# Fitting an antibody to an M48 peptidase domain

A surface that mixes oily side chains with amides, acids and exposed backbone poses a double problem: a binder must cover the hydrophobic parts while giving partners to the polar groups it takes away from water. Our target, a peptidase M48 domain-containing protein from unclassified Methylococcaceae, spreads such a surface across helices, a strand and loops.

Target sequence: MSVEGEKQLGEENARQVAEQMGIFDNPELVSYIQSIGQRQAEKSPYQDVNYQFQIVDLEEPNAFALPGGYVYVSRGLLLLLNSEDELAGVIGHEIGHV

Starting antibody Fv: VH: EVKLLESGPGLVQPSQTLSLTCTVSGFSLTDYTVSWVRQPPGKGLEWIAAITFNGLESYNSALKSRLSINRDTSKSQVFLKMNSLQTEDTAIYFCTREGAYQSLDYWGPGTMVTVSS VL: DIQMTQSPPSLSASLGDKVTITCQASQDVLGFLAWYQQKPGKAPRQLIRYASELALGTPSRFSGSGSGRDFSFSISNVASEDIASYYCLQSFLSATFGAGTKLEIK

Co-folded model of the target and the binder:
């Protein structure tokens, strides 16, 4: 699949996440997640991907990445994590899979 | 080269505890989730348990009360225990690695477990 | 728990046919659906990941499509080496396999 096809598929699935599951609307927490994600992305050898980081409104712990660099952490997973280092590890793992 | 290899007792009796080991090479357990999947003779695949790259455990809800999964990352081994075996637990048991999009990309050859008196 | 309904349970095809297998999820799994081929006595082999992406080494006559809850897998130009069982797997929350489809060549 082409890079443009991955971006289009990722955009469609990102809309589905927002519509079907919901995005957790806490601006301060989202900004915090974004800052961690950007630092992890800067450490990645794959600098040409524009990553986006969001919190999905799911009670079950989960983290996943969509084609095109859309990375999500569930609200349920955030409740289990005990430190910024643990969160950074999860986010870095998902970046590694993109 | 990524490899997974299961080992286990082969034949066990009902009510005993099954202990299986998956030995991996070519990747680190701190980087990848490993799952166990079983297949009774002539039947389909059943996911039964996983342990994540950061040590979180998950279980098939129907089997959860009898299962435990753990690992020794320094030995590259994942362990599965299943208590209170019954003949219906007779199956080939596979360990497999989670890859892209949480799908199962590399599989071991499986080990046959027969539960019979 | 997410349930996967796979159809049909078995298929008989002639060489050169196109066959289609479907899986339906009980809830939205986005594109987190993979397809596996299993030949007798062997471990499963991943053919397709993320609904439509061919895994390394998968011949182009295999294809997958779908998103959300409804997914399809097709083999065009069926060959004798395609005799196998085929399984879908949702991997969004935990993991759930479909019941499988046996493909036979008549």
């Amino acid at each position: 699949m082409s890079v443009e096809g991955e971006k289009q598929l990722g955009e469609e699935n990102a809309r589905q996440v927002a519509e079907q599951m919901g995005i957790f609307d806490n601006p301060e927490l989202v900004s915090y997640i974004q800052s961690i994600g950007q630092r992890q992305a800067e450490k990645s050898p794959y600098q040409d991907v524009n990553y986006q980081f969001q919190i999905v409104d799911l009670e079950e712990p989960n983290a996943f990445a969509l084609p095109g660099g859309y990375v999500y952490v569930s609200r349920g997973l955030l409740l289990l994590l005990n430190s910024e280092d643990e969160l950074a590890g999860v986010i870095g793992h998902e970046i590694g899979h993109v | 080269e990524v490899k997974l290899l299961e080992s286990g007792p082969g034949l066990v009796q009902p009510s005993q505890t099954l202990s299986l080991t998956c030995t991996v090479s070519g990747f680190s357990l701190t980087d990848y989730t490993v799952s166990w999947v079983r297949q009774p003779p002539g039947k389909g695949l059943e996911w039964i348990a996983a342990i994540t790259f950061n040590g979180l455990e998950s279980y098939n809800s129907a089997l959860k009360s009898r299962l435990s999964i753990n690992r020794d990352t320094s030995k590259s081994q994942v362990f599965l225990k299943m208590n209170s075996l019954q003949t219906e637990d007779t199956a080939i048991y596979f360990c497999t690695r989670e890859g892209a999009y949480q799908s199962l990309d590399y599989w071991g050859p499986g080990t046959m477990v027969t539960v019979s008196s | 728990d997410i349930q996967m309904t796979q159809s049909p349970p078995s298929l008989s095809a002639s060489l050169g046919d196109k066959v289609t297998i479907t899986c339906q999820a009980s809830q939205d799994v986005l594109g987190f659906l993979a397809w596996y081929q299993q030949k007798p006595g062997k471990a499963p082999r991943q053919l397709i990941r993320y609904a439509s992406e061919l895994a390394l080494g998968t011949p182009s006559r295999f294809s997958g499509s779908g998103s959300g809850r409804d997914f399809s897998f097709s083999i065009s130009n069926v060959a004798s080496e395609d005799i196998a069982s085929y399984y879908c797997l949702q991997s969004f929350l935990s993991a759930t396999f479909g019941a499988g489809t046996k493909l036979e060549i008549k």

Every structure and binding outcome here comes from computation, with nothing measured at the bench. Binder residues carry H: for the heavy chain or L: for the light chain, and target residues have no prefix. Numbering is sequential along each chain rather than by an antibody scheme. Each round applies substitutions to the parent, the best design so far.

## 1. L:F92→L

With L:F92→L, would the binder hold the target more firmly?

Prediction: No, about as firmly as before. In CDR-L3, L:F92 packs against M21, L58 and F64, and its backbone hydrogen-bonds to N62. Leucine keeps all of this except L58. Elsewhere, L:L30 leaves M21, L:L93 leaves E60, and L:S67 loses its hydrogen bond to Q16. A smaller hydrophobic residue seems adequate but brings no gain, so the parent stays.

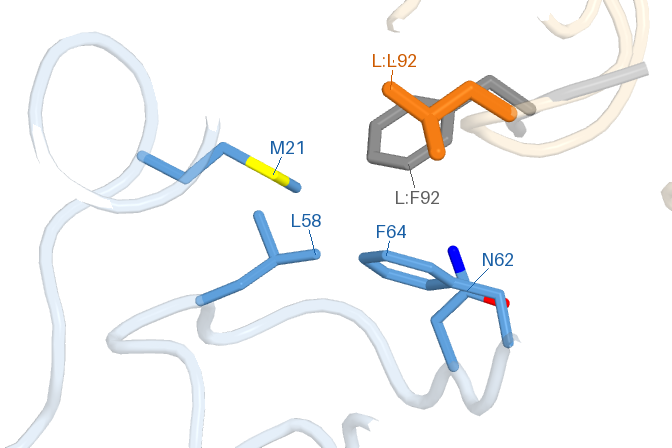
L:F92→L, with the old side chain in gray, the new one in orange, and target residues M21, L58, N62 and F64 in blue. Each close-up shows one of several predicted models, with close polar atoms joined by dashes; the text counts only contacts that most of the models share.

## 2. L:F32→I

Is binding preserved in the L:F32→I variant?

Prediction: No, it is greatly reduced. L:F32, in CDR-L1, lies against F64 and L66 on the target's strand. The isoleucine variant cannot be placed reliably, so its contacts are unknown, but a short, branched chain plausibly covers this patch less well than a flat ring. Phenylalanine stays.

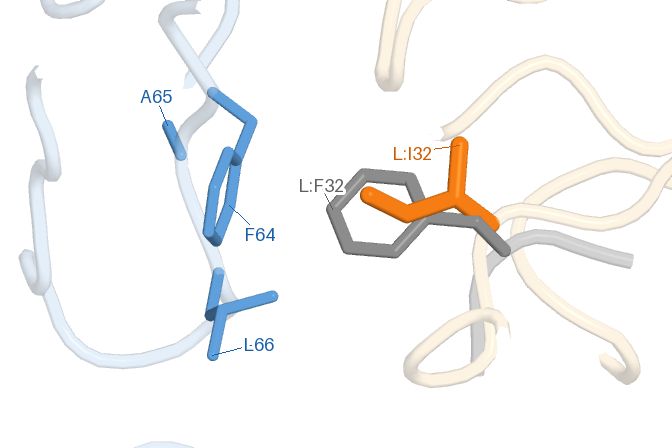
L:F32→I beside target residues F64, A65 and L66.

## 3. H:F53→L

Would H:F53→L hurt how the binder sticks?

Prediction: Yes, it is expected to hurt. H:F53, in CDR-H2, rests on the helical residues V90 and H93. With leucine, no dependable binding arrangement emerges. Since leucine is also hydrophobic, the ring's breadth or shape may be what matters. The parent is unchanged.

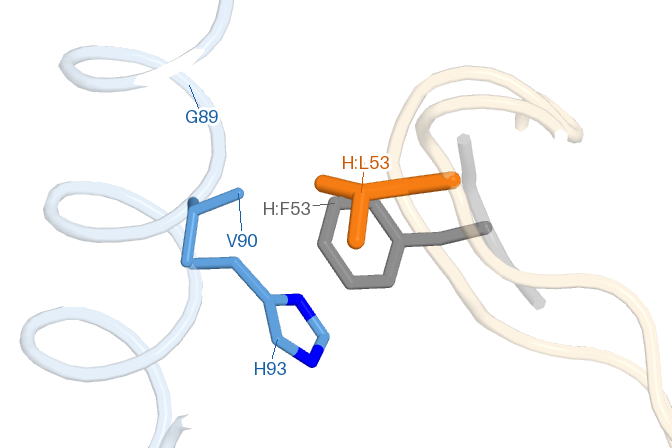
H:F53→L beside target residues G89, V90 and H93.

## 4. L:Y50→V

If the parent acquires L:Y50→V, which way does binding move?

Prediction: Sharply downward, most likely. L:Y50, in CDR-L2, packs against L9 and P67 and hydrogen-bonds to N13. The variant's position on the target is uncertain, but valine has neither the ring nor the hydroxyl, and probably fills neither role. Tyrosine stays.

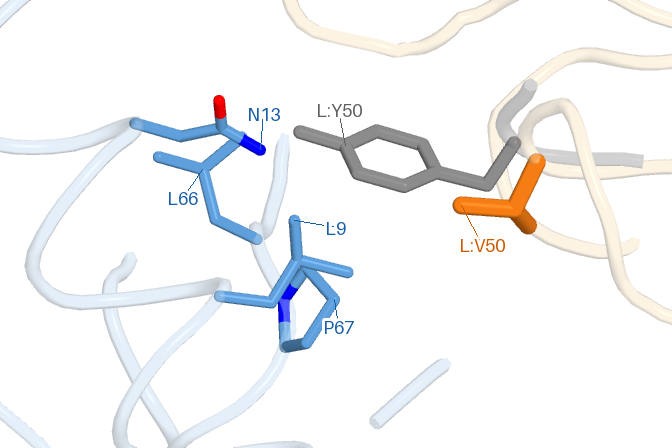
L:Y50→V beside target residues L9, N13, L66 and P67.

## 5. H:F53→Y/L:Y50→N

Would H:F53→Y/L:Y50→N give a firmer hold?

Prediction: No, a much weaker one. One substitution adds a hydroxyl to the ring facing V90 and H93, and the other puts a small amide where tyrosine meets L9, N13 and P67. No trustworthy complex results. Losing the L:Y50 ring would fit round 4, but the two effects cannot be separated. Neither substitution is kept.

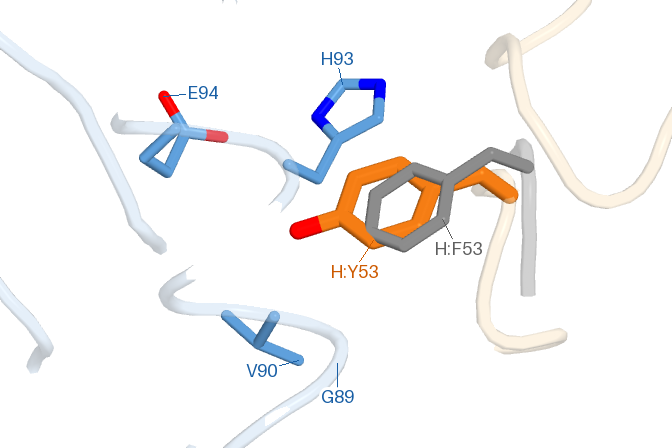
H:F53→Y beside target residues G89, V90, H93 and E94.

## 6. H:Q102→I

Does binding survive H:Q102→I?

Prediction: It is greatly reduced. H:Q102, in CDR-H3, only grazes N62, A63 and F64, and the variant has no reliable placement. Such light contact does not explain so large a loss, though a branched, nonpolar chain may sit poorly beside the strand's polar groups. The parent stays.

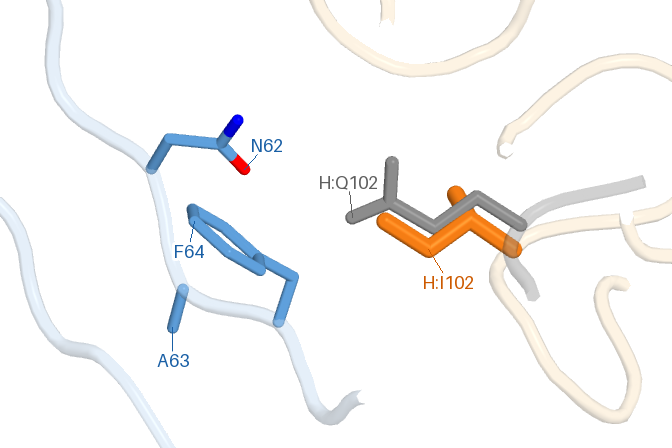
H:Q102→I beside target residues N62, A63 and F64.

## 7. H:Y32→I/H:L56→R

Would H:Y32→I/H:L56→R hurt binding?

Prediction: No, it should actually help. In CDR-H1, neither H:Y32 nor its replacement makes steady contact with the target. In CDR-H2, H:R56 merely brushes L77, as leucine does. The contacts leave the gain unexplained, and neither substitution can take the credit alone. Both enter the new parent.

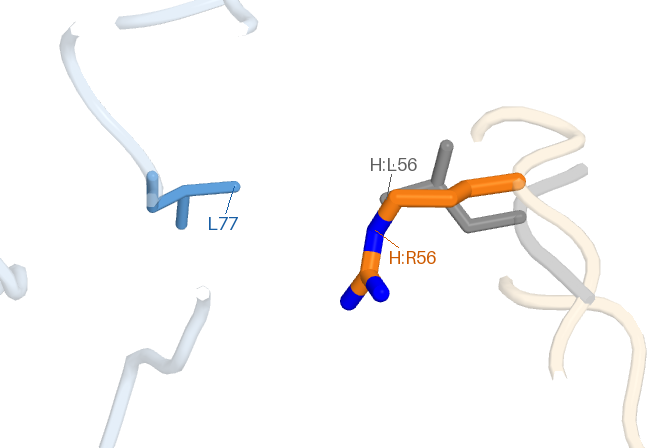
H:L56→R beside target residue L77.

## 8. H:R56→Y/L:F92→K

Which way does binding move if the parent takes on H:R56→Y/L:F92→K?

Prediction: Far downward, most likely. Tyrosine replaces the arginine near L77, lysine replaces the ring among M21, L58 and F64, and the modelled complex becomes uncertain. Burying a charge in that hydrophobic cluster is a plausible cause, although the heavy-chain change may contribute. Both are dropped.

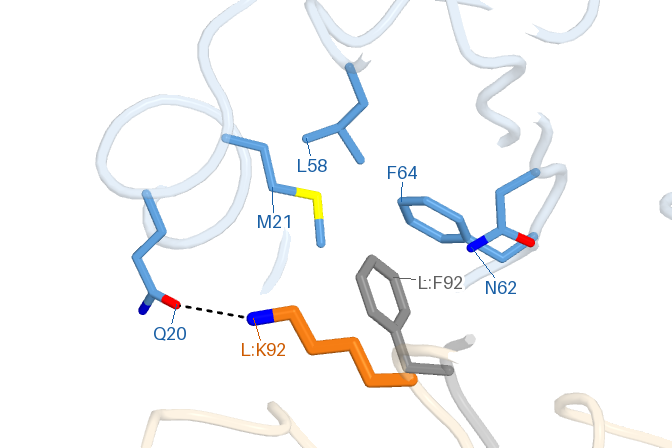
L:F92→K beside target residues Q20, M21, L58, N62 and F64.

## 9. H:G99→S

With H:G99→S, would the binder grip more firmly?

Prediction: No, about as firmly as before. This CDR-H3 position skims H97 as either glycine or serine. There seems to be room for a small side chain, but the hydroxyl finds no steady partner on the target. Glycine stays.

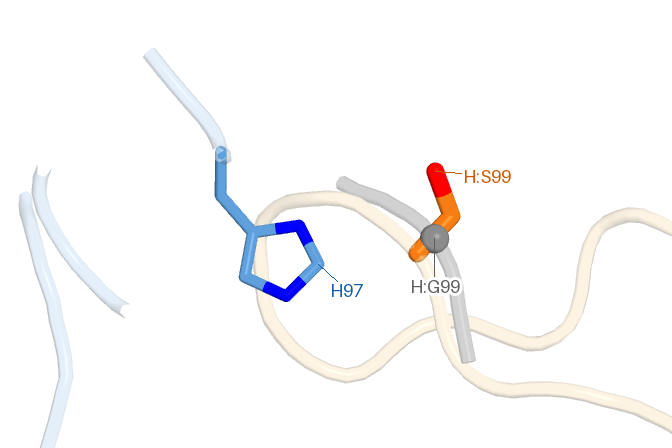
H:G99→S beside target residue H97.

## 10. H:Q102→K

Is binding preserved in the H:Q102→K variant?

Prediction: Preserved and improved. Where glutamine hardly reaches the strand, lysine hydrogen-bonds to N62 and the backbone of A63 and packs against F64. Its flexible hydrocarbon stem ends in a hydrogen-bond donor, a combination that appears to suit this spot and that the isoleucine of round 6 lacks. H:K102 joins the parent.

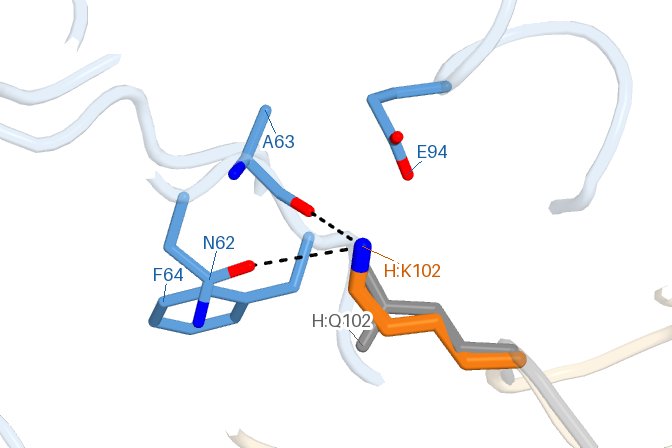
H:Q102→K beside target residues N62, A63, F64 and E94.

## 11. L:F32→L

Would L:F32→L hurt the binder's hold?

Prediction: Yes, it is expected to hurt badly. Leucine replaces the ring lying on F64 and L66, and the binder again has no well-defined position. Leucine and isoleucine branch at different points yet both fare poorly, which suggests that the missing ring is the trouble. The parent keeps L:F32.

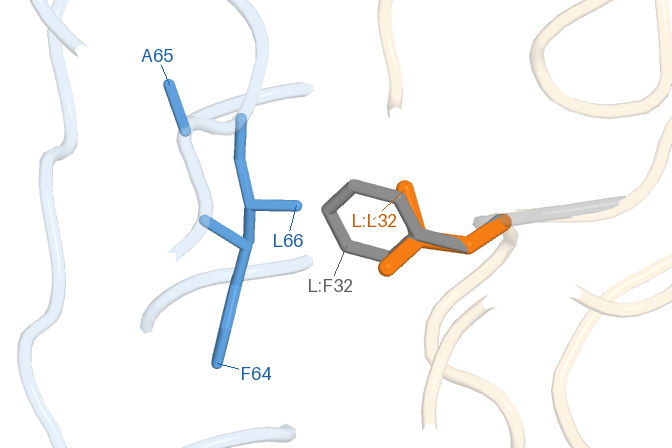
L:F32→L beside target residues F64, A65 and L66.

## 12. L:D28→H

If the parent acquires L:D28→H, where does binding go?

Prediction: Upward, most likely. In CDR-L1, L:D28 lies against M21, whereas histidine packs against Q16 and Q20 on the same helix. A largely neutral ring may suit those glutamines better than a carboxylate suits the oily methionine. L:H28 is carried forward.

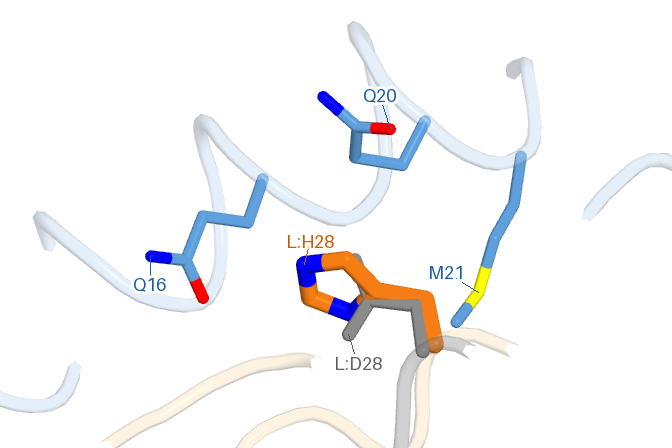
L:D28→H beside target residues Q16, Q20 and M21.

## 13. L:F32→M

Would L:F32→M make the binder hold on more firmly?

Prediction: No, far less firmly. Methionine keeps the contact with F64 but gives up L66, which L:Y50 now touches. H:K102 loses both its bond to the A63 backbone and its packing against F64, and L:H28 leaves Q16. The rigid phenylalanine ring may therefore help seat other binder residues too. It stays.

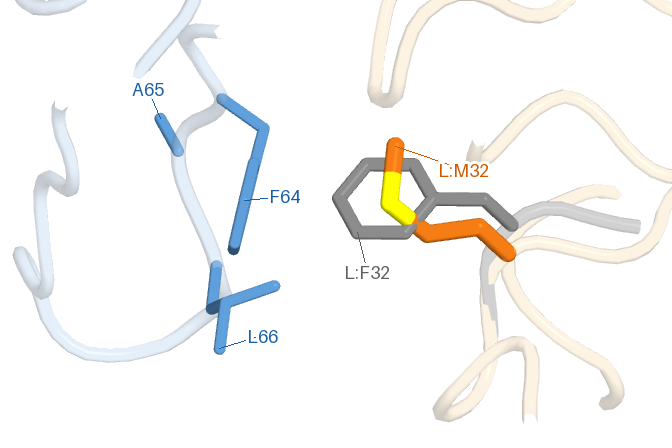
L:F32→M beside target residues F64, A65 and L66.

## 14. L:F92→W

Is binding preserved with L:F92→W?

Prediction: No, it falls steeply. Tryptophan still meets M21 and F64 and adds a hydrogen bond to Q20, but loses L58 and the backbone bond to N62. Elsewhere, H:R56 gains P61 and H:Y101 gains A65 and L66, while H:K102 loses F64, L:H28 loses Q20 and L:L30 loses V17. The larger ring seems to shift the interface in a way the new contacts cannot repay. The parent stays.

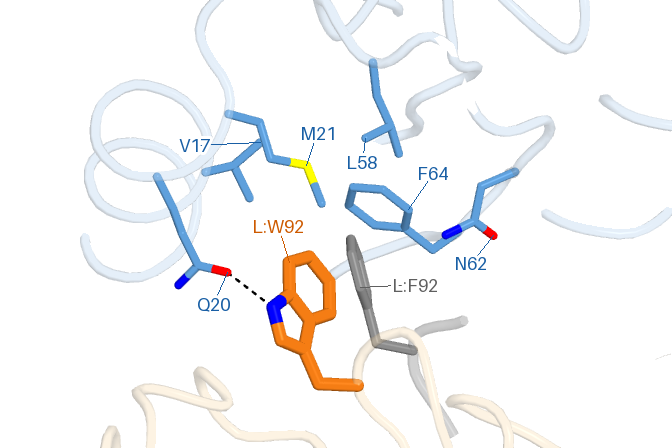
L:F92→W beside target residues V17, Q20, M21, L58, N62 and F64.

## 15. H:F53→W/L:S52→G

Would H:F53→W/L:S52→G hurt binding?

Prediction: No, there is likely no real effect. Tryptophan retains V90 and H93, reaches G89 and hydrogen-bonds to H93. In CDR-L2, neither L:S52 nor glycine engages the target steadily. A larger aromatic appears tolerated against this helix, though the substitutions could offset each other. Neither is kept.

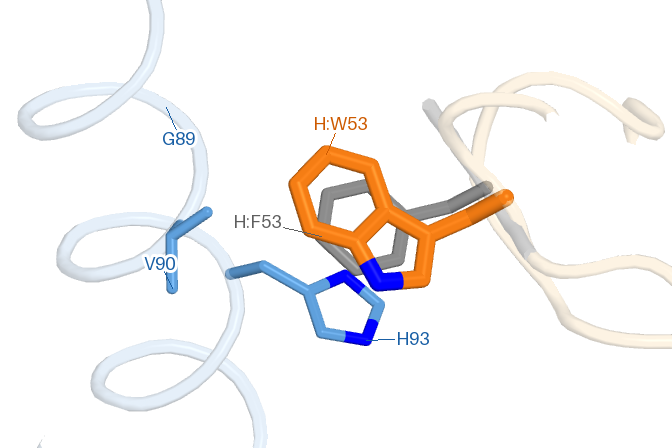
H:F53→W beside target residues G89, V90 and H93.

## 16. L:E53→M

In which direction would L:E53→M move binding?

Prediction: Upward, most likely. L:E53, in CDR-L2, has no lasting target contact, while methionine packs against E6 and P67. The gain may reflect both this packing and the removal of a negative charge near E6. It comes even though H:K102 loses its hydrogen bond to N62. L:M53 joins the parent.

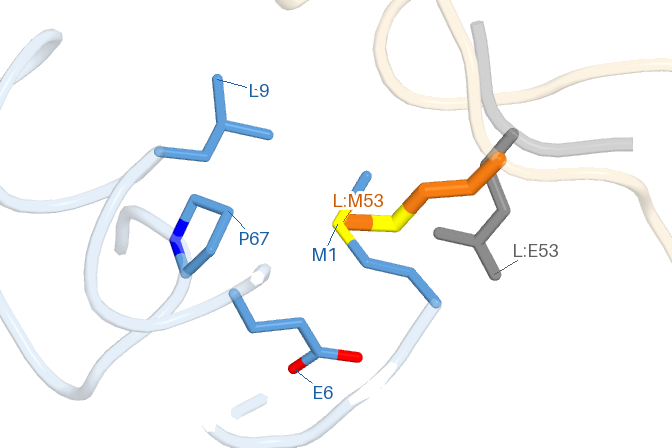
L:E53→M beside target residues M1, E6, L9 and P67.

## 17. L:H28→Y/L:L30→Y

With L:H28→Y/L:L30→Y, would the hold be firmer?

Prediction: No, much weaker. In CDR-L1, L:Y28 keeps Q16 and Q20 and adds a hydrogen bond to Q16. L:Y30 keeps Q16, V17 and M21 but trades F64 for Q20. Meanwhile, framework residue L:S67 loses its bond to Q16, and L:F92 leaves L58. The tyrosines may crowd the helix, though neither can be blamed alone. Both are dropped.

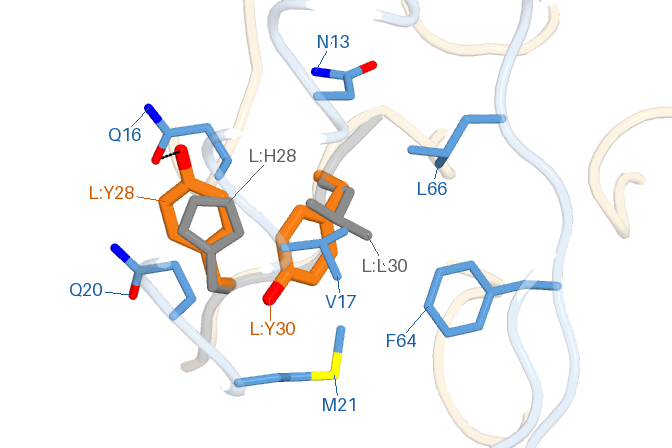
L:H28→Y/L:L30→Y beside target residues including Q16, V17, Q20, M21 and F64.

## The resulting design

The best design is the parent from round 16, carrying H:Y32→I/H:L56→R/H:Q102→K/L:D28→H/L:E53→M. It is predicted to bind far better than the starting antibody, and its interface is modelled with confidence.

Final sequence: VH: EVKLLESGPGLVQPSQTLSLTCTVSGFSLTDITVSWVRQPPGKGLEWIAAITFNGRESYNSALKSRLSINRDTSKSQVFLKMNSLQTEDTAIYFCTREGAYKSLDYWGPGTMVTVSS VL: DIQMTQSPPSLSASLGDKVTITCQASQHVLGFLAWYQQKPGKAPRQLIRYASMLALGTPSRFSGSGSGRDFSFSISNVASEDIASYYCLQSFLSATFGAGTKLEIK

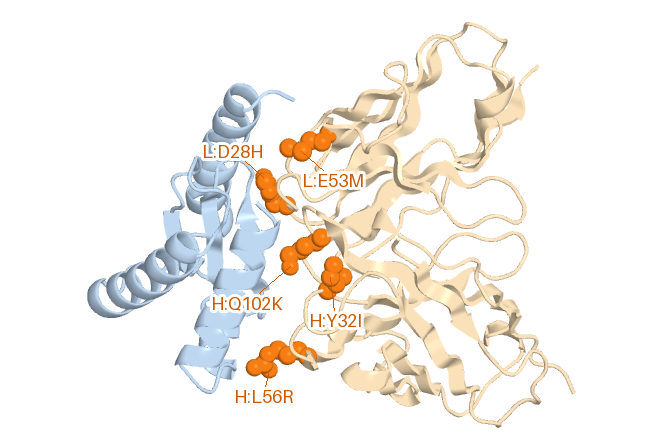
The whole final complex, with the target in pale blue, the binder in pale orange, and side chains that differ from the start as orange spheres.

## What this target wants

The predictions favor a closely fitted hydrophobic center around the target's F64. They prefer phenylalanine at L:32, covering F64 and L66, and phenylalanine or leucine at L:92, against M21 and F64. On the flanks, they favor tyrosine at L:50 for L9, N13 and P67, and an aromatic ring at H:53 for V90 and H93.

Predicted gains come from positions that start with little contact: lysine at H:102 to reach the A63 backbone and F64, histidine at L:28 against Q16 and Q20, and methionine at L:53 against E6 and P67. H:I32 and H:R56 are favored as a pair, for reasons the contacts do not reveal.

The predictions argue against non-aromatic replacements at L:32, L:50 and H:53, isoleucine at H:102 and tryptophan at L:92. On the less certain evidence of paired substitutions, they also disfavor lysine at L:92 and tyrosines at L:28 and L:30 together. An added hydrogen bond is no assurance of better predicted binding when the surrounding packing is disturbed.